# A nanobody interface on a STAS/SEC14 domain-containing protein

## The starting design

The starting design was a nanobody (VHH) modelled against a STAS/SEC14 domain-containing protein from Rheinheimera. All structures and effects reported here come from a structural model and, though plausible, have not been checked by experiment.

Target sequence: MKDAKPAYELCLEQQTLWVRAIGVWTSRDIREYIGDFRDIVQPIIDRPWALVLDVRDWQTSPKEIFAGVTDNSNWCVQHGLAHVIALLPADHVIGWQFLKATAIEMPDALVRQRADTADEARRNLFAAGFLEVNVLPEDQKTG

Starting nanobody sequence: DVQLVESGGGLVQPGGSLRLSCAASESIYGIDFMAWYRQGPGEQRELVAVISRDGSTHYADSVKGRFTISRDNAKNMVYLLMSNLRPEDTAVYYCNRLWETPWGQGTQVTVSS

Predicted complex (target, then binder):
Amino acid sequence: MKDAKPAYELCLEQQTLWVRAIGVWTSRDIREYIGDFRDIVQPIIDRPWALVLDVRDWQTSPKEIFAGVTDNSNWCVQHGLAHVIALLPADHVIGWQFLKATAIEMPDALVRQRADTADEARRNLFAAGFLEVNVLPEDQKTG
Amino acid sequence: DVQLVESGGGLVQPGGSLRLSCAASESIYGIDFMAWYRQGPGEQRELVAVISRDGSTHYADSVKGRFTISRDNAKNMVYLLMSNLRPEDTAVYYCNRLWETPWGQGTQVTVSS
Repeated sequence: MKDAKPAYELCLEQQTLWVRAIGVWTSRDIREYIGDFRDIVQPIIDRPWALVLDVRDWQTSPKEIFAGVTDNSNWCVQHGLAHVIALLPADHVIGWQFLKATAIEMPDALVRQRADTADEARRNLFAAGFLEVNVLPEDQKTG
Repeated sequence: DVQLVESGGGLVQPGGSLRLSCAASESIYGIDFMAWYRQGPGEQRELVAVISRDGSTHYADSVKGRFTISRDNAKNMVYLLMSNLRPEDTAVYYCNRLWETPWGQGTQVTVSS
């Protein structure tokens, strides 16, 4: 059986954690996500780090899921999160739910941005120092 | 890079009114949510009012019935009409896209009694 889509995908790249949230989550999904999230990010939380939240494929979920998102957002701020970029879906309901769940803590030092694409997010993170400049290694992409 | 500039603050007596303005450097037509926040002396910045692209609004309980947020997409403006002002409304008021940073300079509102 192709249980085709995982509920989430996590990728650590230098000082950036990339998160992709997919579909409708269950209580199990949010618990496993938080556990996996906090485990994978351990090598970089001793210095300022960045987070990309790609929620473009995320769907409406029960409100308990968004309480978990809020809890994990607070954890990130307490553990050195300095820069976060959100890729939001076209669906206004999910976009609103996500924005509400993450709007409560506004420490002055945290940079929060929106981006339309992963490439835009990547360039912003290079400019902010959370990814190495890939232009030289990526000249093959343009040529 | 949409720049947002707040203005319209000032000194006002209790019971008075002010209209704050937020001028955007680019079109706000596609921006889903615009918001006003405020930060009083020694306090955390708090969400005051939100307006969605479709005109739906939300207000903090402390200002509901006294403040009105509006947006003029043609002029790239967001407004906060504040009525029946109280000393506790004294704060620096900030306009931004909901959730995003950085913050602008804000505009000071002082309600003296």

Residues are numbered sequentially along each chain, not by an antibody numbering scheme.

The nanobody sat across a helix and the neighboring strands of the target. In CDR3, binder W99 lay against target V84, A86, L99, T102, R112 and Q113, with hydrogen bonds to T102 and R112. Binder L98 touched target L99, while binder E100 and T101 hydrogen-bonded to the backbone of target R114 and R112, respectively. Outside CDR3, binder D32 formed a salt bridge with target R114, binder V50 rested on target W96, and framework W103 met target M106.

Each variant was made from the best design so far, called the incumbent, and compared with it. Edits always refer to binder residues.

## The CDR1 and CDR2 loops

The edit D32W, in CDR1, made predicted binding weaker. The aspartate had paired with the positive charge of target R114, which a neutral, bulky tryptophan cannot do. The model could not place this variant reliably, so the loss of the salt bridge was a likely cause but could not be traced in a structure. The starting design remained the incumbent.

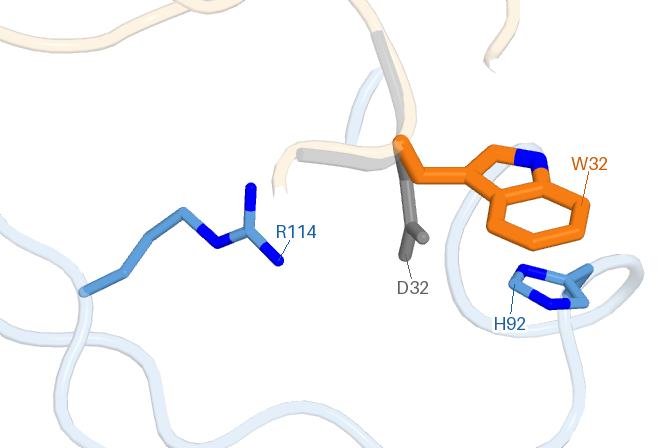
D32W near target H92 and R114, with the variant laid onto the earlier design's pose and the old side chain in gray, the new one in orange and target residues in blue. The close-ups each come from a single predicted structure, whose polar contacts are dashed; the text follows the consensus of the predictions, so the two can differ.

With S56G, in CDR2, computed binding stayed about level. The serine had no consistent contact with the target, and the glycine only grazed target H92, while binder H58 gained a contact with target V93. The serine side chain apparently contributed little in this design. The edit was not kept.

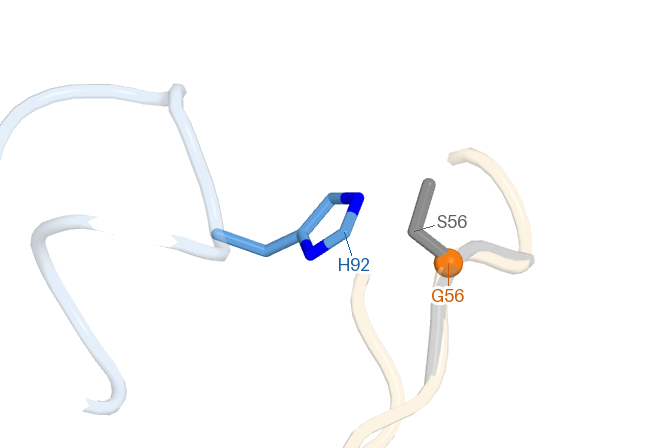
S56G beside target H92, with the old binder laid onto the new pose.

## CDR3 against the helix and strands

Predicted affinity fell with W99E, and the incumbent was unchanged. The tryptophan had covered a largely nonpolar patch that included target V84, A86 and L99. Glutamate offers much less nonpolar surface, and its charge is costly to bury, which probably outweighed any attraction to nearby target R112. This remained an inference, because the variant settled into no dependable binding position.

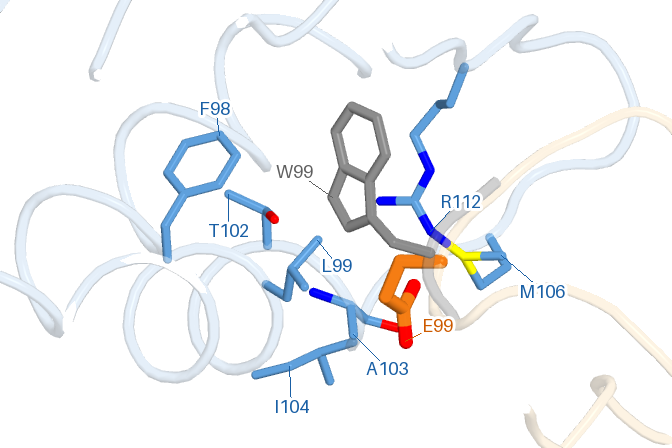
W99E among target F98, L99, T102, A103, I104, M106 and R112, with the variant laid onto the earlier design's pose.

The variant carrying L98P, one position earlier in CDR3, was predicted to bind far more tightly. Proline touched target L99 just as leucine had, and the changes appeared around it. Binder L47 and V50 now also reached target L99, and binder F33 met target G95. Binder W99 gave up its contact with target L99 and its hydrogen bonds to target T102 and R112.

Proline restricts the backbone while still presenting a small nonpolar surface. It may therefore have held CDR3 in a shape that let more of the nanobody close around the helix. This variant became the incumbent.

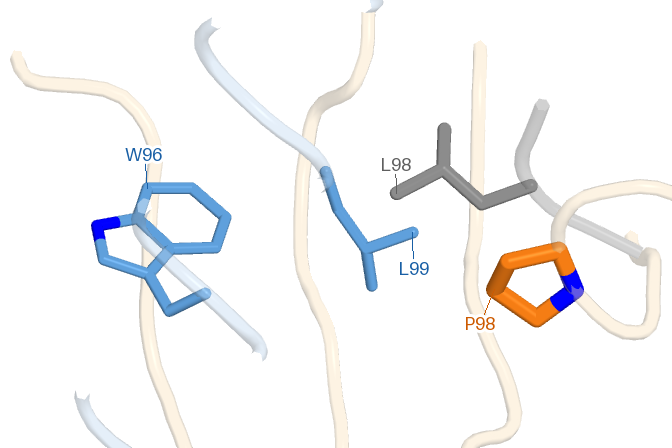
L98P next to target W96 and L99.

## The surface around target R114

When D32W was made on the proline-containing incumbent, computed binding went down sharply. The tryptophan lay against target A90 and hydrogen-bonded to its backbone, in place of the aspartate's salt bridge with target R114. Binder E100 formed its own salt bridge with that arginine, but binder R97 lost contact with it and binder W99 lost a backbone hydrogen bond to it. The new contacts evidently did not make up for the old arrangement, and the edit was discarded.

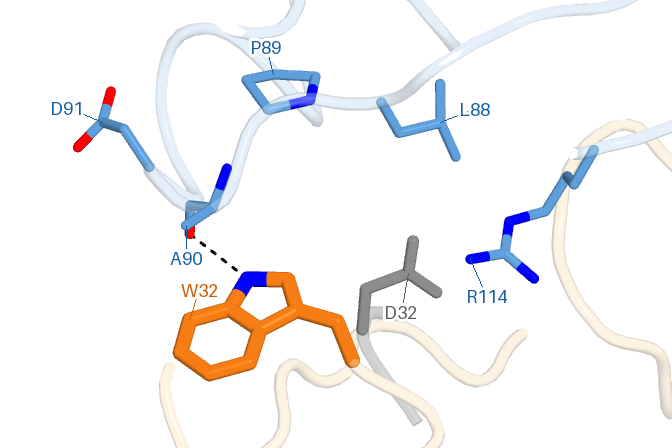
D32W with target L88, P89, A90, D91 and R114.

The predicted effect of W99L was strongly negative. In the incumbent, the tryptophan spanned target V84, A86, F98, T102 and R112 through R114. Leucine kept target F98 and R114 and picked up L88 and L99, but no longer reached V84, A86, T102 or R112. Its backbone hydrogen bond also shifted from target R114 to Q113. Nonpolar character alone seemed insufficient here, and the breadth of an aromatic ring probably mattered. The tryptophan stayed in place.

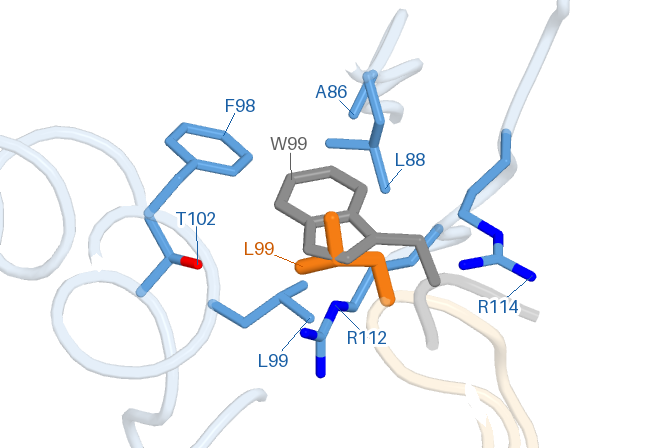
W99L among target A86, L88, F98, L99, T102, R112 and R114.

A variant combining F33L in CDR1 with R97Y in CDR3 had much weaker predicted binding and was dropped. The phenylalanine had rested on target L88, H92, G95 and L99, whereas leucine only skimmed P89, H92, G95 and L99. The tyrosine made only marginal contact with target R114, against which the arginine had lain.

Elsewhere, the salt bridge from binder D32 disappeared, as did the contacts of binder Q44 with target E105 and binder V50 with target L99. New contacts from binder L47 to target K100 and binder W99 to target L53 did not compensate. This variant alone could not apportion the loss between its edits.

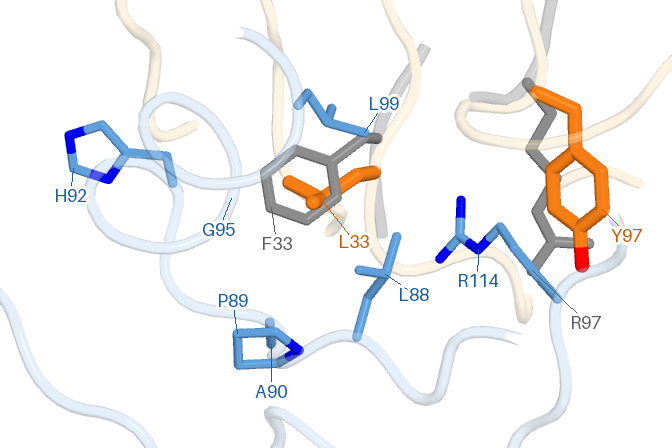
F33L and R97Y with target L88, P89, A90, H92, G95, L99 and R114.

Made by itself, R97Y also lowered predicted affinity and was not retained. It removed a positive charge close to target R114, which might have been expected to help. However, arginines can stack despite their like charges, and nearby binder D32 may have offset the repulsion. The tyrosine hardly reached target R114, and binder W99 lost its backbone hydrogen bond there, although binder W99, E100 and T101 gained contacts with target L53, Q113 and R112, respectively. The loss was smaller than for the paired edits, suggesting that F33L had added a cost of its own.

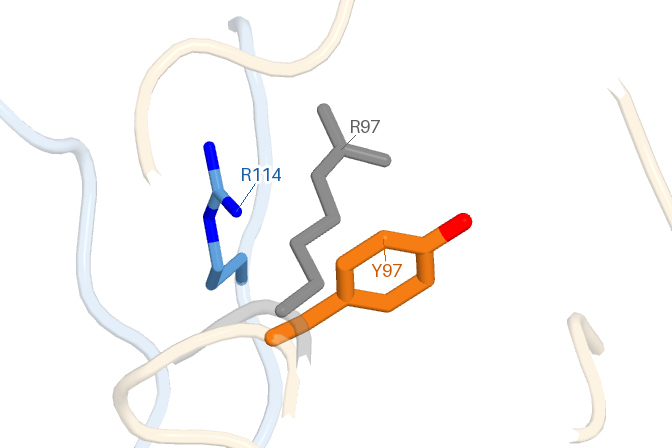
R97Y beside target R114.

## The helix face and the loops around it

Computed binding went down steeply with Y59K, in CDR2, leaving the incumbent as it was. Tyrosine and lysine each made only glancing contact with target W96, so the contacts did not explain the result. An effect on the nanobody's own structure or charge was possible but not shown.

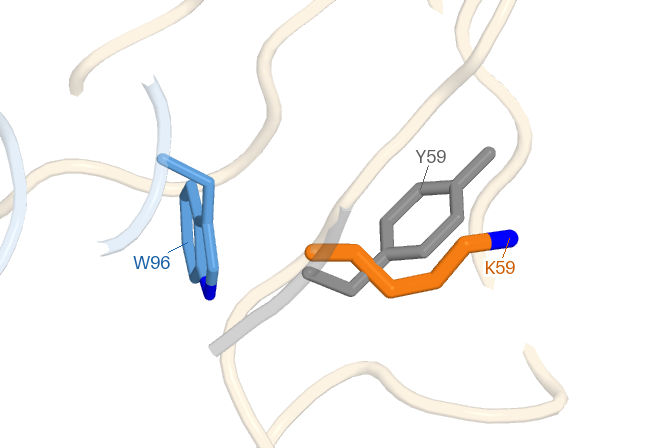
Y59K near target W96.

Together, the CDR3 edits P98T and W99Y had a negative predicted effect. Threonine kept the contact with target L99. Tyrosine covered much of the tryptophan's patch and added target L99, but lost Q113 and R114, and its backbone hydrogen bond moved from R114 to R112. Binder E100 and T101 gained hydrogen bonds to the target backbone, while binder R97 parted from target R114. These changes suggested that the loop had shifted along the strand, though neither edit could be singled out as the cause. Neither was carried forward.

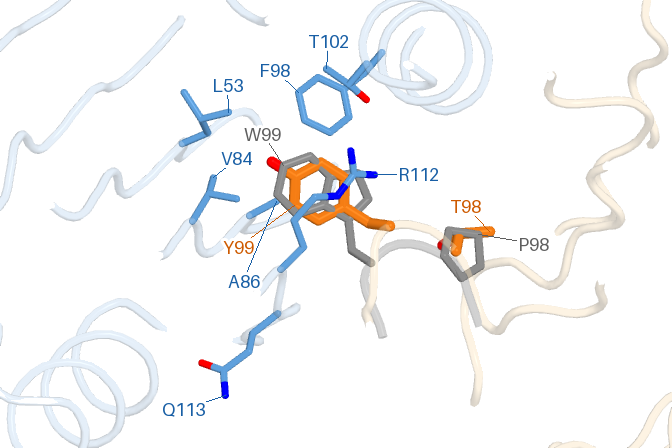
W99Y and P98T with target L53, V84, A86, F98, T102, R112 and Q113.

Predicted affinity rose when H58N in CDR2 was combined with E100D in CDR3. Asparagine preserved the histidine's hydrogen bonds to the side chain and backbone of target H92 and its contact with target W96, but no longer touched V93. Aspartate lay against target R114, as glutamate had. Binder L47 gained a contact with target K100, while binder F33 and S56 lost their interactions with target H92.

Both edits put in a smaller side chain with similar polar capabilities, which may have eased the fit. The contacts gave no clear reason for the gain, and it could be credited only to the pair. This variant became the incumbent.

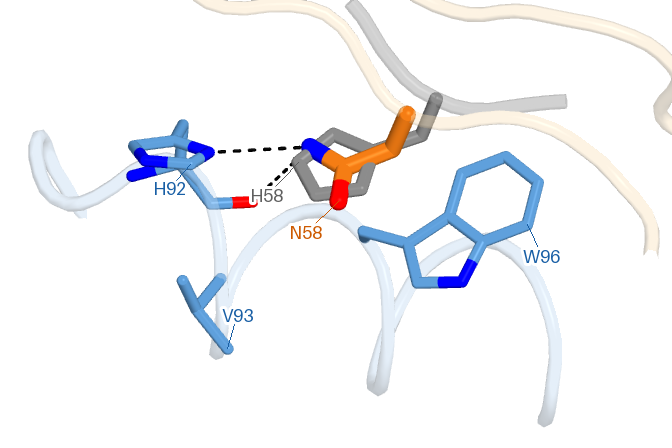
H58N with target H92, V93 and W96.

The CDR2 edit V50T gave a variant that was predicted to bind much more weakly, and it was set aside. Valine had touched both target W96 and L99. Threonine kept only W96, although binder F33 regained target H92. The two side chains are nearly the same size, so the likely cost was a hydroxyl group replacing a methyl against a nonpolar stretch of helix.

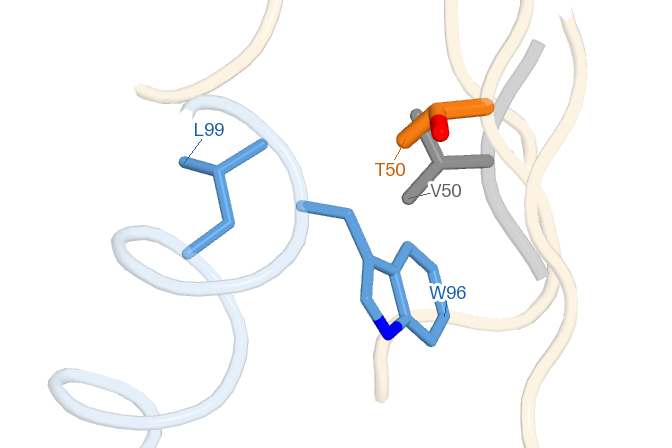
V50T against target W96 and L99.

## The strand side of the site

With P98L and W99F together, predicted affinity fell a long way, and the incumbent stood. Proline had touched target L99, and tryptophan had covered target V84, I85, A86, F98, T102, R112 and Q113. The model gave no trustworthy placement for the variant, so no new contacts could be described. Reversing the earlier proline edit was a plausible cause, but the contribution of the phenylalanine was not isolated.

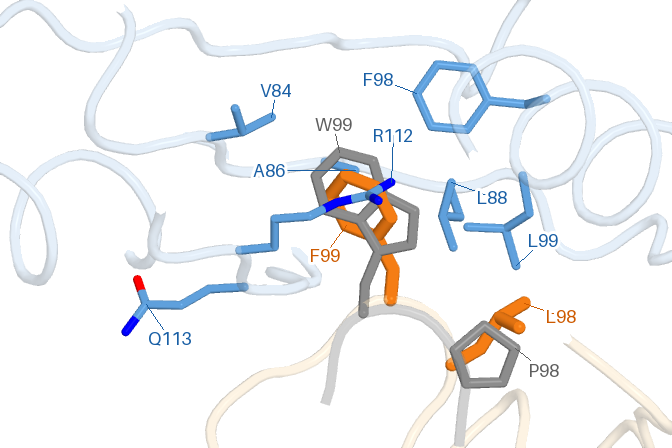
W99F and P98L with target V84, A86, L88, F98, L99, R112 and Q113.

For W99Y alone, predicted binding was stronger. Tyrosine kept the contacts with target V84, A86, F98 and Q113, gave up I85 and R112, and added L99 and R114. It hydrogen-bonded to target T102, and its backbone now paired with that of target Q113 as well as R114. Binder N58 lost its hydrogen bond to the backbone of target H92.

An aromatic ring with a polar tip appeared to suit this nonpolar patch bordered by a threonine. The result also pointed to P98T as the source of the loss in the earlier pairing, although that incumbent had differed at binder positions 58 and 100. The W99Y variant became the incumbent.

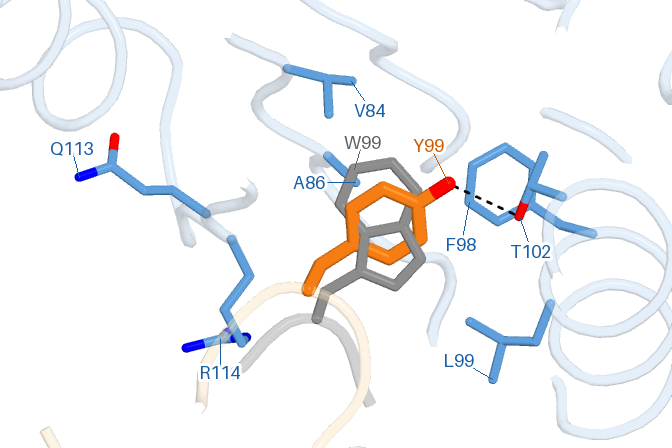
W99Y among target V84, A86, F98, L99, T102, Q113 and R114.

The CDR1 edit D32A had a large negative predicted effect and was not adopted. The aspartate had both rested against target R114 and formed the salt bridge, whereas alanine made no lasting contact. Neighboring binder F33 lost target G95 and L99 while gaining H92, and binder Y99 lost its hydrogen bond to target T102. New hydrogen bonds from binder Y99 to target R112 and from binder D100 to target R114 did not offset this. Since both a small and a large neutral replacement lowered computed binding, the charge at position 32 was probably what mattered.

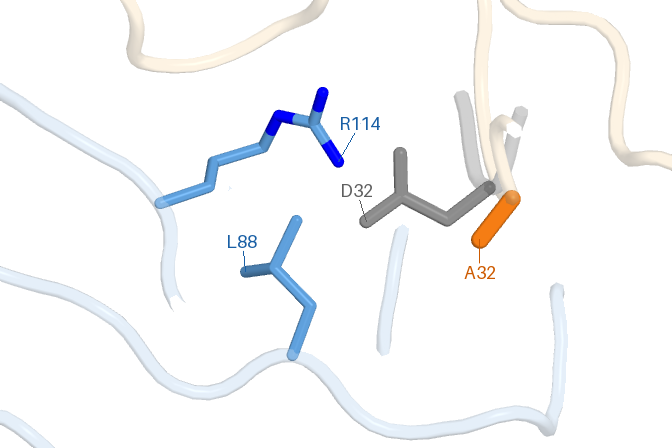
D32A near target L88 and R114.

## The resulting complex

The best design overall carried H58N, L98P, W99Y and E100D. It was predicted to bind far more tightly than the starting design, and its interface was modelled with confidence.

Final nanobody sequence: DVQLVESGGGLVQPGGSLRLSCAASESIYGIDFMAWYRQGPGEQRELVAVISRDGSTNYADSVKGRFTISRDNAKNMVYLLMSNLRPEDTAVYYCNRPYDTPWGQGTQVTVSS

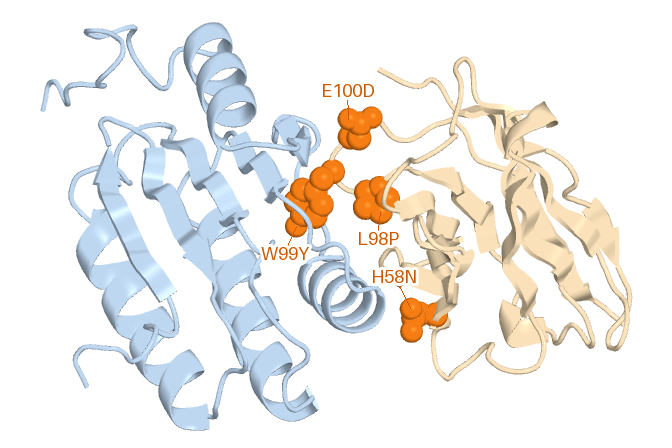
The whole final complex, with the target in pale blue, the binder in pale orange and the side chains that differ from the start as orange spheres.

## What the predictions favor at this site

On the helix, the predictions favored nonpolar cover for target G95, W96 and L99, supplied by binder F33, L47, V50 and P98. Proline at position 98 gave the largest computed gain, and every variant that removed it fared worse, though always alongside an edit at position 99. Threonine at position 50 was disfavored, as apparently was leucine at position 33. At target H92, the favored design used a small hydrogen-bonding side chain, binder N58, which was tested only together with D100.

Between helix and strands, the predictions favored an aromatic residue at binder position 99, covering target V84, A86 and F98. Tyrosine, next to P98, did best, hydrogen-bonding to target T102 and pairing with the backbone of target Q113 and R114. Glutamate and leucine were both disfavored there.

At target R114, the predictions favored the negative charge of binder D32 and preferred arginine to tyrosine at position 97, despite the like charges. They also argued against replacing binder Y59 with lysine, even though it hardly touched the target. The main changes to avoid were removing the acid that faces target R114, adding polarity against target W96 and L99, and giving up the aromatic ring at binder position 99.